Mutating a nanobody against a Bacteroidota HEPN domain protein

The target was a HEPN domain-containing protein from Bacteroidota.

Target sequence: MKERAYAFFNEAIKKVNEANEELCRPEEDVVTYSVCKNAQFAIENYLKGFLLNNGKDPSNFNTIDSLYKECKAINAKFKDIDLSDFSCKSHQIDSRYCNEVTKVSNCFDIADNLDTFFRREKIIS

Starting nanobody, numbered sequentially along its chain: EVQLVESGGGVVQPGRSLRLSCAASGFGFQYFRLHWVRQAPGKGLEWIGYITGLGKTGYNPSLKSLVTISRDDSTNTLYLQMNSLRAEDTAIYYCAKGTWKFLPELTPGHSGYWGKGTLVTVSS

Predicted structure:
């Protein structure tokens, strides 16, 4: 495994854990923007790590949507991590489009599903 | 399209066990967190527990000793095993996908998130 690819995976794991910890706070204390932002960073880093691990330069891709499409071209199983309801996939990571409750839940679900996918495929431990 | 279909409900005597099933299709079942939720007559939704795509479970503390959640990714089926059933366990039982914390705003049968439920009646 390339050391640079593992750095992306480690950052993704950190961010999905931070999003999950925020979700575990009492409902009135949860900062939904923080959950969505951390989940988006996790998604980006998982996908970048996958591209790099497969010999692709992730710097050629500026959005989650573009990263996802290239990952799916390499491994069709990525279609099972459906991004069709993820409205923020076309924007830069700092987008605030995912601050609504249902969008925050969907954003976290995608990040969580990617973590599960990468572990089941033994890309990460 | 996403579908979640519960089955296995019916009338059961107190003290008996029952296993409910949730057949899922239209999404990457093996990767999603899945939940069981119930609604007793005249009451609100009560979360039972969840299972992750990696098999980790968590339960409502008041039900932990009475229920077990499992999944079979080869058949896209979620299970709820209930033991030592009581009259107060009479409810409509639903399966759901995603993150429970934000799902209370969604009604059962909401497209893409909930099944339509299966009725369990615990009665002599």
């Amino acid at each position: 495994m390339k050391e640079r690819a593992y750095a992306f995976f480690n950052e993704a794991i950190k961010k999905v854990n931070e999003a999950n910890e925020e979700l575990c706070r009492p409902e009135e204390d949860v900062v939904t923007y923080s959950v969505c932002k951390n989940a988006q960073f996790a998604i980006e880093n998982y996908l970048k790590g996958f591209l790099l691990n497969n010999g692709k330069d992730p710097s050629n891709f500026n959005t989650i949507d573009s990263l996802y499409k290239e990952c799916k071209a390499i491994n069709a199983k990525f279609k099972d991590i459906d991004l069709s309801d993820f409205s923020c996939k076309s924007h830069q990571i700092d987008s605030r489009y995912c601050n609504e409750v249902t969008k925050v839940s969907n954003c976290f679900d995608i990040a969580d599903n990617l973590d599960t996918f990468f572990r089941r495929e033994k890309i990460i431990s | 399209e996403v579908q979640l279909v519960e089955s296995g409900g019916g009338v059961v005597q107190p003290g008996r066990s029952l296993r409910l099933s949730c057949a899922a299709s239209g999404f990457g079942f093996q990767y999603f967190r899945l939940h069981w939720v119930r609604q007793a007559p005249g009451k609100g939704l009560e979360w039972i527990g969840y299972i992750t795509g990696l098999g980790k479970t968590g339960y409502n503390p008041s039900l932990k000793s009475l229920v077990t959640i499992s999944r079979d990714d080869s058949t896209n089926t979620l299970y709820l095993q209930m033991n030592s059933l009581r009259a107060e366990d009479t409810a409509i039982y639903y399966c759901a996908k995603g993150t429970w914390k934000f799902l209370p705003e969604l009604t059962p049968g909401h497209s893409g998130y909930w099944g339509k439920g299966t009725l369990v009646t615990v009665s002599s």

All the structures and binding effects described here were computed, not measured.

The first candidate made two mutations in the nanobody, Y31L+G53E. Y31, in CDR1, had rested against target D80, I81, T116, F117 and R120, while the backbone of G53, in CDR2, hydrogen-bonded to that same arginine. The predicted interaction suffered badly. No reliable binding arrangement emerged, so we can only suspect that leucine was too small to replace the aromatic ring, or that glutamate crowded the glycine's site.

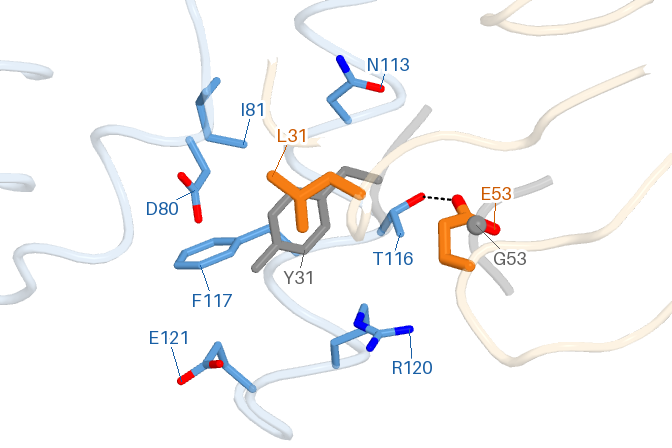
Y31L+G53E near target D80, F117 and R120, with old side chains in gray, new ones in orange and target residues in blue. Dashes in these pictures mark polar contacts in a single prediction; the text counts only contacts that most of the models share.

Next came R33E+L54V. The binder's R33 had formed a salt bridge with target D112, and L54 had leaned on target T116 and R119. Basically, the pair pushed predicted binding far downward, leaving no trustworthy complex. Putting an acid opposite an acid was a plausible cause, though the valine may have contributed.

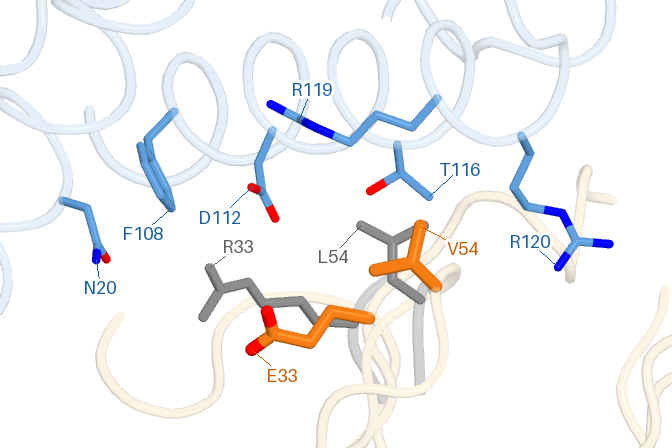
R33E+L54V, with target D112, T116 and R119.

Y31Q+G98Y+F102N reached into CDR3. Y31 had occupied its patch around target F117, G98 had grazed target D109, and F102 had covered target L23, V104 and S105. The direction for computed binding was steeply down. The nanobody could not be placed with any certainty, and the loss could not be assigned to one mutation.

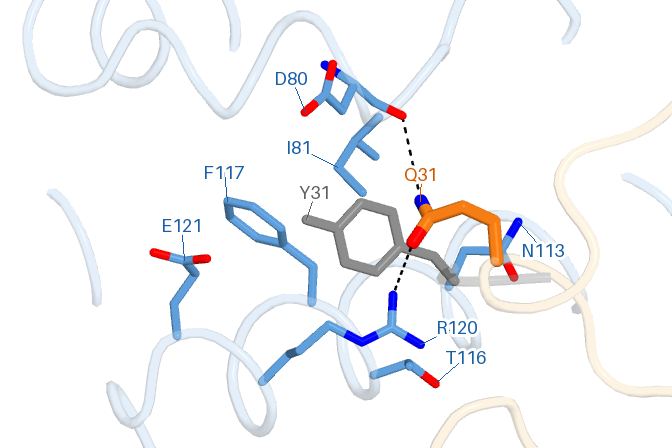
Y31Q, with target I81, T116, F117 and R120.

T99A+K101P+F102R lay entirely in CDR3. T99 had hydrogen-bonded to target D109, K101 to the backbone of target L23 and R25, and F102 had sat against target L23, V104 and S105. By prediction, the combination appeared to boost binding, and it replaced the starting design as the baseline.

The nanobody shifted on the target. A99 made no lasting contact and P101 only brushed target L23, but R102 hydrogen-bonded to the backbone of target R25, P26 and E27. Binder W100 settled against target L23 and F108, and Y31 gained a hydrogen bond to target E121. Proline may have reshaped the loop, although the credit belonged to the whole set.

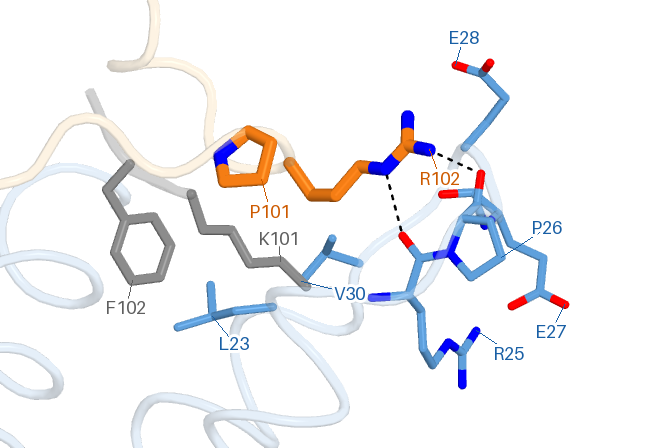
K101P+F102R near target L23, R25, P26 and E27, with the old binder laid onto the new pose.

On that baseline came F32L+G53Q+R102Y. F32 had touched target N113, G53 had bonded to target R120, and R102 had held the target loop around P26. The modelled interaction suffered severely. With no dependable structure to inspect, crowding at position 53 and the lost charge at 102 remained only possible explanations.

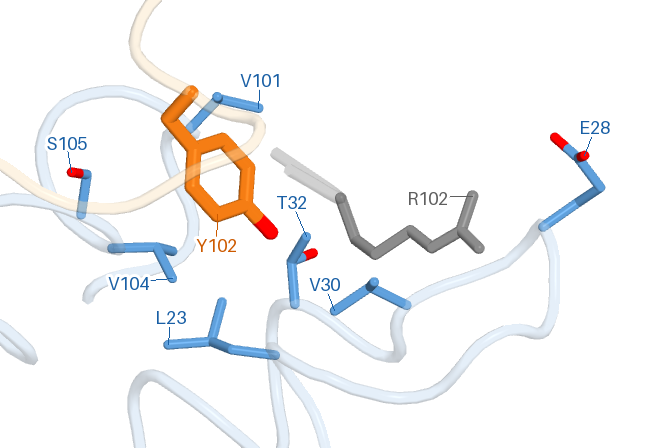
R102Y near target L23, V30 and V104, with the variant laid onto the earlier design's pose.

In R33L+L54F+R102H, the outgoing R33 had bonded to target N20 and D112, L54 had lain along target T116, R119 and R120, and R102 had held the target loop. This set pushed predicted binding downward. L33 met target F108, F54 kept the target arginines but not T116, and H102 simply rested on target E27. New contacts elsewhere apparently did not make up for the salt bridge and loop hydrogen bonds.

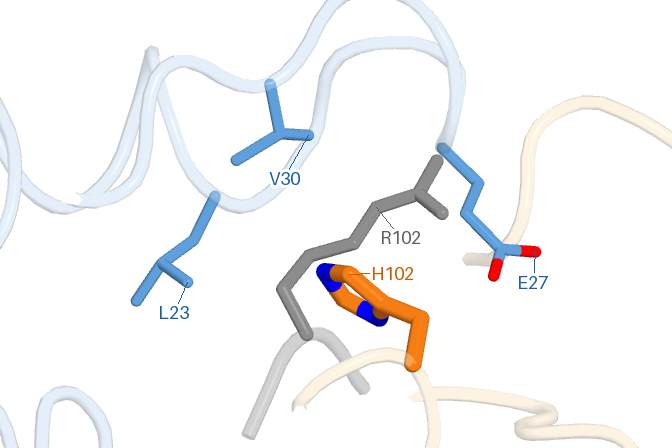
R102H near target L23, E27 and V30, with the old binder laid onto the new pose.

Y31N+F32L+R33N rewrote a stretch of CDR1 that had followed the target helix from D112 through N113 to E121. The computed direction was sharply downward, and no convincing complex formed. Giving up aromatic surface and a salt bridge together probably left too little to hold that helix.

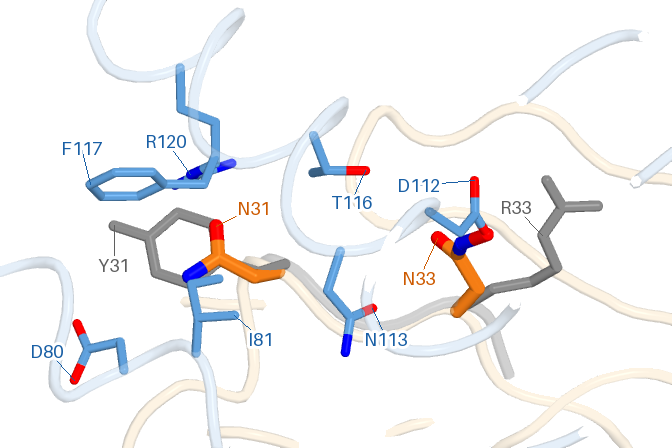
Y31N+R33N, with target D80, D112, F117 and R120.

Then came F32Q+R102K. F32 had lain against target N113, and R102 had bonded to the backbone of target R25, P26 and E27. In the prediction, the pair appeared to boost binding greatly, and it became the baseline.

Q32 hydrogen-bonded to target D109 and N113, which suggested that an amide suited this polar spot better than a phenyl ring. K102 bonded to the backbone of target E22, R25 and E28 and lay against target V30. Carbonyls exposed at the end of a helix can gather around lysine's compact ammonium group, a likely advantage here. Neither mutation was tested alone.

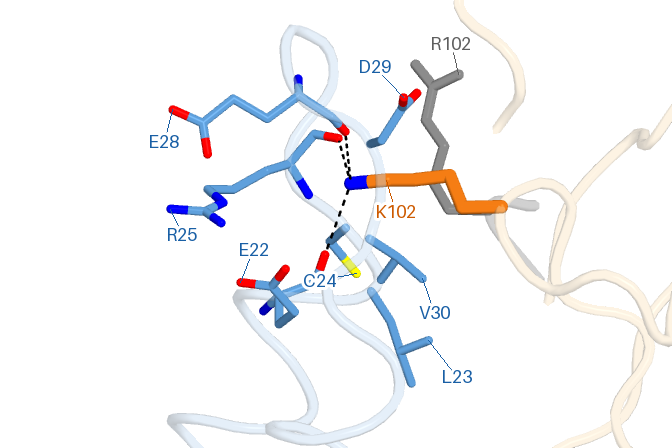
R102K, with target E22, R25, E28 and V30.

Q30K+E105G changed both ends of the interface. Q30 had touched target R120, while E105 had contacted target K103 and bonded to the backbone of target V104. The predicted interaction suffered. K30 put a positive charge beside the arginine, G105 had no stable contact, and K102 lost part of its hydrogen bonding. Repulsion and a looser CDR3 may both have mattered.

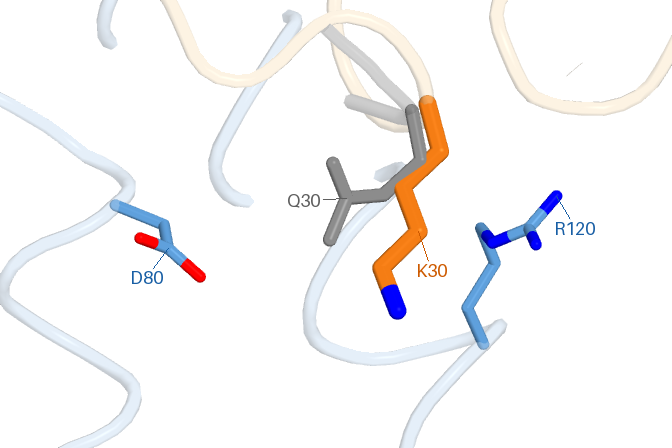
Q30K, with target D80 and R120.

K102H+L103V replaced the lysine bonded to the target backbone, along with a leucine that had covered target L23, V104 and S105. Basically, this moved modelled binding down. H102 leaned on target P26 and E27 without those bonds, and V103 only skimmed target L23 and T32. Both replacements probably lacked the necessary reach.

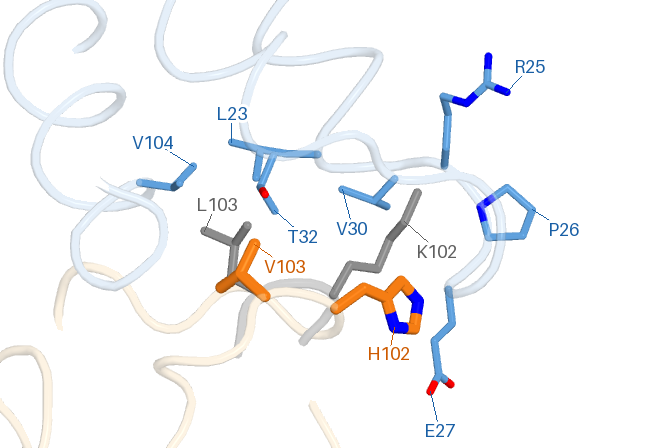
K102H+L103V, with target L23, P26, E27 and T32.

Next was Q32S+K102E+E105W. Q32 had bonded to target D109 and N113, K102 to the target backbone around R25, and E105 to that of target V104. The expected direction of binding was downward. S32 scarcely reached target N113, E102 lay on target L23, and W105 on target T32. A carboxylate cannot donate hydrogen bonds to carbonyls, and a new salt bridge from binder K97 to target D109 seemed insufficient compensation.

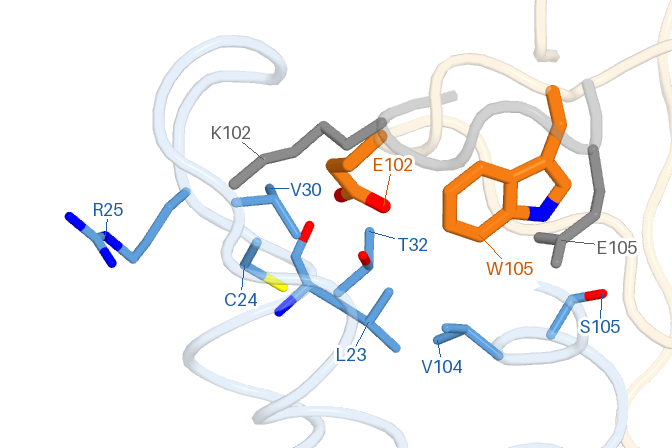
K102E+E105W, with target L23, R25, T32 and V104.

In G28H+W100F+K102I, G28 had been just within reach of target D80, W100 had spanned target L23, C24 and F108, and K102 had held its backbone site. As computed, the set appeared to compromise binding. H28 gained a hydrogen bond to target D80, but F100 missed target C24 and I102 merely grazed target E27. Bonds to target E121 and D85 also disappeared, so the losses presumably outweighed the gains.

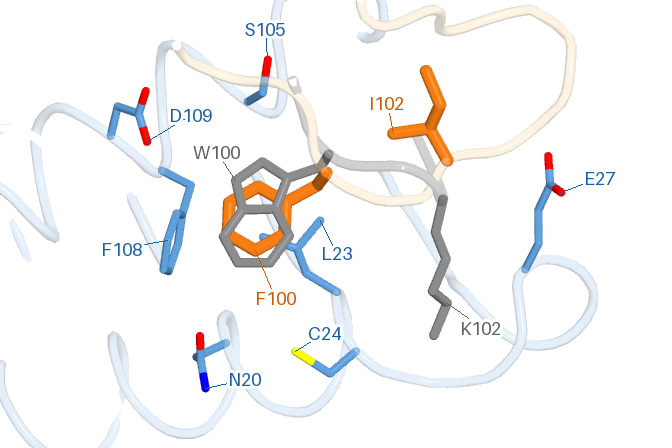
W100F+K102I, with target L23, C24, E27 and F108.

K102R+E105L exchanged the lysine bonded to target E22, R25 and E28 and the glutamate beside target K103 and V104. The modelled interaction suffered. R102 bonded instead to the backbone of target R25 and P26, and L105 found no steady partner. Positive charge alone may not have been enough at 102, though losing the glutamate could also explain the result.

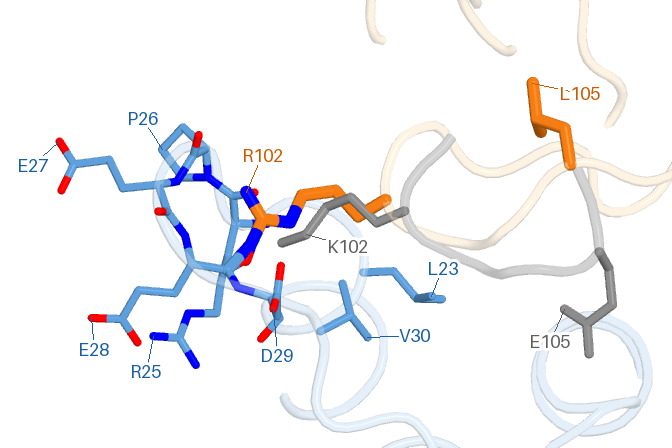
K102R+E105L, with target L23, R25, P26 and V30.

Y31D+R33I+G98L altered the tyrosine against target F117, the arginine contacting target N20, F108 and D112, and the glycine lightly touching target S105 and D109. It drove predicted binding far down, with no credible placement of the nanobody. Aspartate near target D80 and E121 may have been repelled, compounding the loss of the ring and the salt bridge.

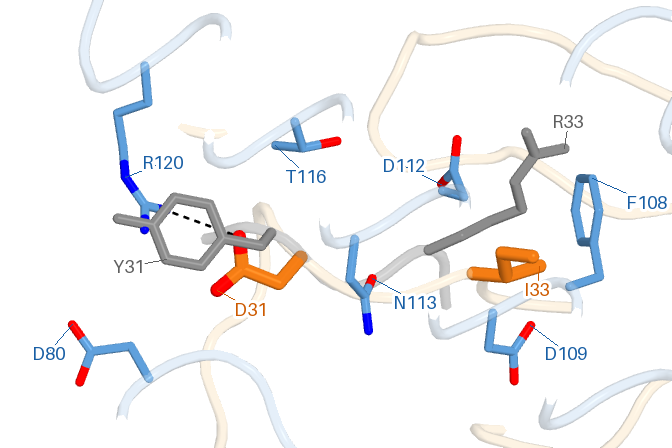
Y31D+R33I, with target D80, F108, D112 and T116.

G53S+W100N followed. G53 had bonded through its backbone to target R120, and W100 had covered target L23, C24 and F108. The predicted direction was strongly downward. S53 kept its bond, but N100 retained only target L23, and the binder's neighbouring L54 and K102 both lost contacts. Shrinking the tryptophan seemed the likelier cause, although serine may have shared the blame.

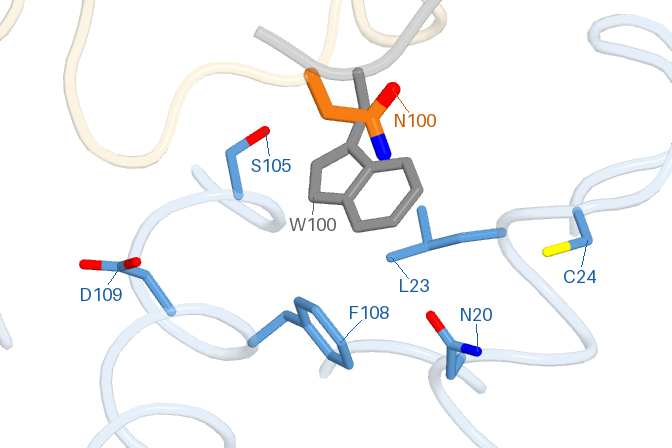
W100N, with target L23, C24 and F108.

W100H+K102R+E105L changed the CDR3 residues that had engaged the target's nonpolar patch around L23, its loop around R25, and its K103 and V104. By the calculation, this appeared to weaken binding. H100 kept target L23 and F108 but lost C24, R102 bonded only to target R25, and L105 brushed target T32 and V101. The grip probably loosened in several places at once.

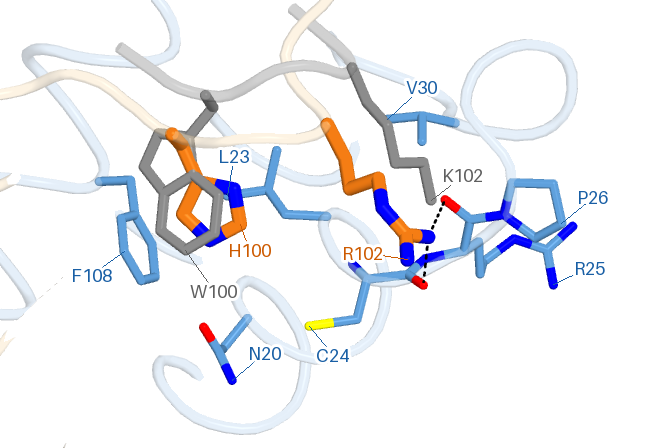
W100H+K102R, with target L23, C24, R25 and F108.

Q32N+W100H shortened the glutamine bonded to target D109 and N113 and shrank the ring over target L23, C24 and F108. The computed interaction suffered. N32 no longer reached target D109, H100 missed target C24, and K102 lost its bond to target E22. Similar chemistry in smaller side chains was apparently not enough.

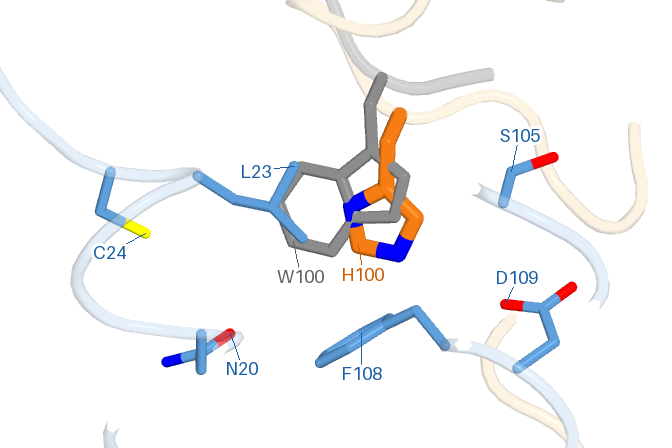
W100H, with target L23, C24 and F108.

Q32D+L54H+W100E replaced that same glutamine and tryptophan, plus the leucine along target T116, R119 and R120. Together they pushed predicted binding steeply down. Of the target's residues, D32 bonded only to N113, H54 touched only R119, and E100 met S105 instead of the nonpolar patch. The new acids probably fitted poorly beside target D109 and over that greasy surface.

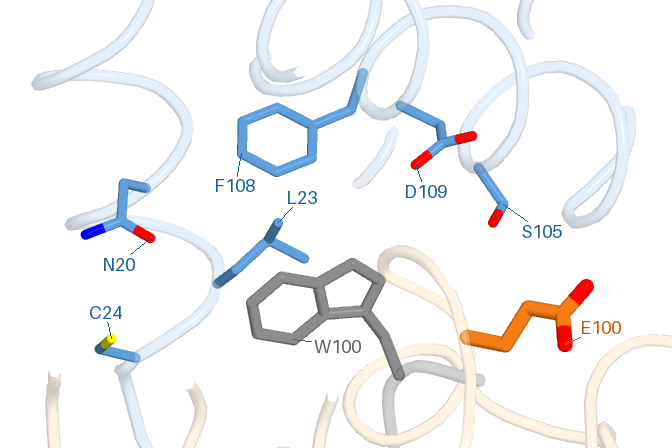
W100E, with target L23, S105, F108 and D109.

The best design overall therefore carried F32Q+T99A+K101P+F102K relative to the start, and it was predicted to bind far better, with a confidently modelled interface.

Final sequence: EVQLVESGGGVVQPGRSLRLSCAASGFGFQYQRLHWVRQAPGKGLEWIGYITGLGKTGYNPSLKSLVTISRDDSTNTLYLQMNSLRAEDTAIYYCAKGAWPKLPELTPGHSGYWGKGTLVTVSS

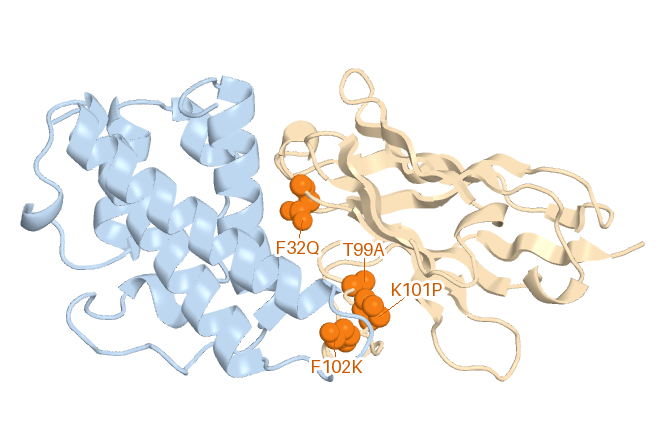
The whole final complex, with the target in pale blue, the binder in pale orange and side chains that differ from the start as orange spheres.

So what did this target want from a binder? Along the target helix from F108 to E121, the predictions favored a binder with tyrosine at 31, glutamine at 32 to reach target D109 and N113, and arginine at 33 to pair with target D112. Around target R120, they favored keeping the binder's neutral Q30, small G53 and nonpolar L54, with framework D73 supplying a salt bridge.

In CDR3, they favored alanine and proline flanking a tryptophan at 100 that covered target L23, C24 and F108. Beyond it came lysine at 102 for the target's exposed backbone, leucine at 103 for nonpolar contact, and glutamate at 105 beside target K103.

Candidates were predicted to fare worse when they shrank the rings at 31 or 100, put acids at 31 to 33, 100 or 102, set a positive charge beside target R120, or gave up the lysine at 102. Because the mutations always came in groups, each of these preferences remained an inference.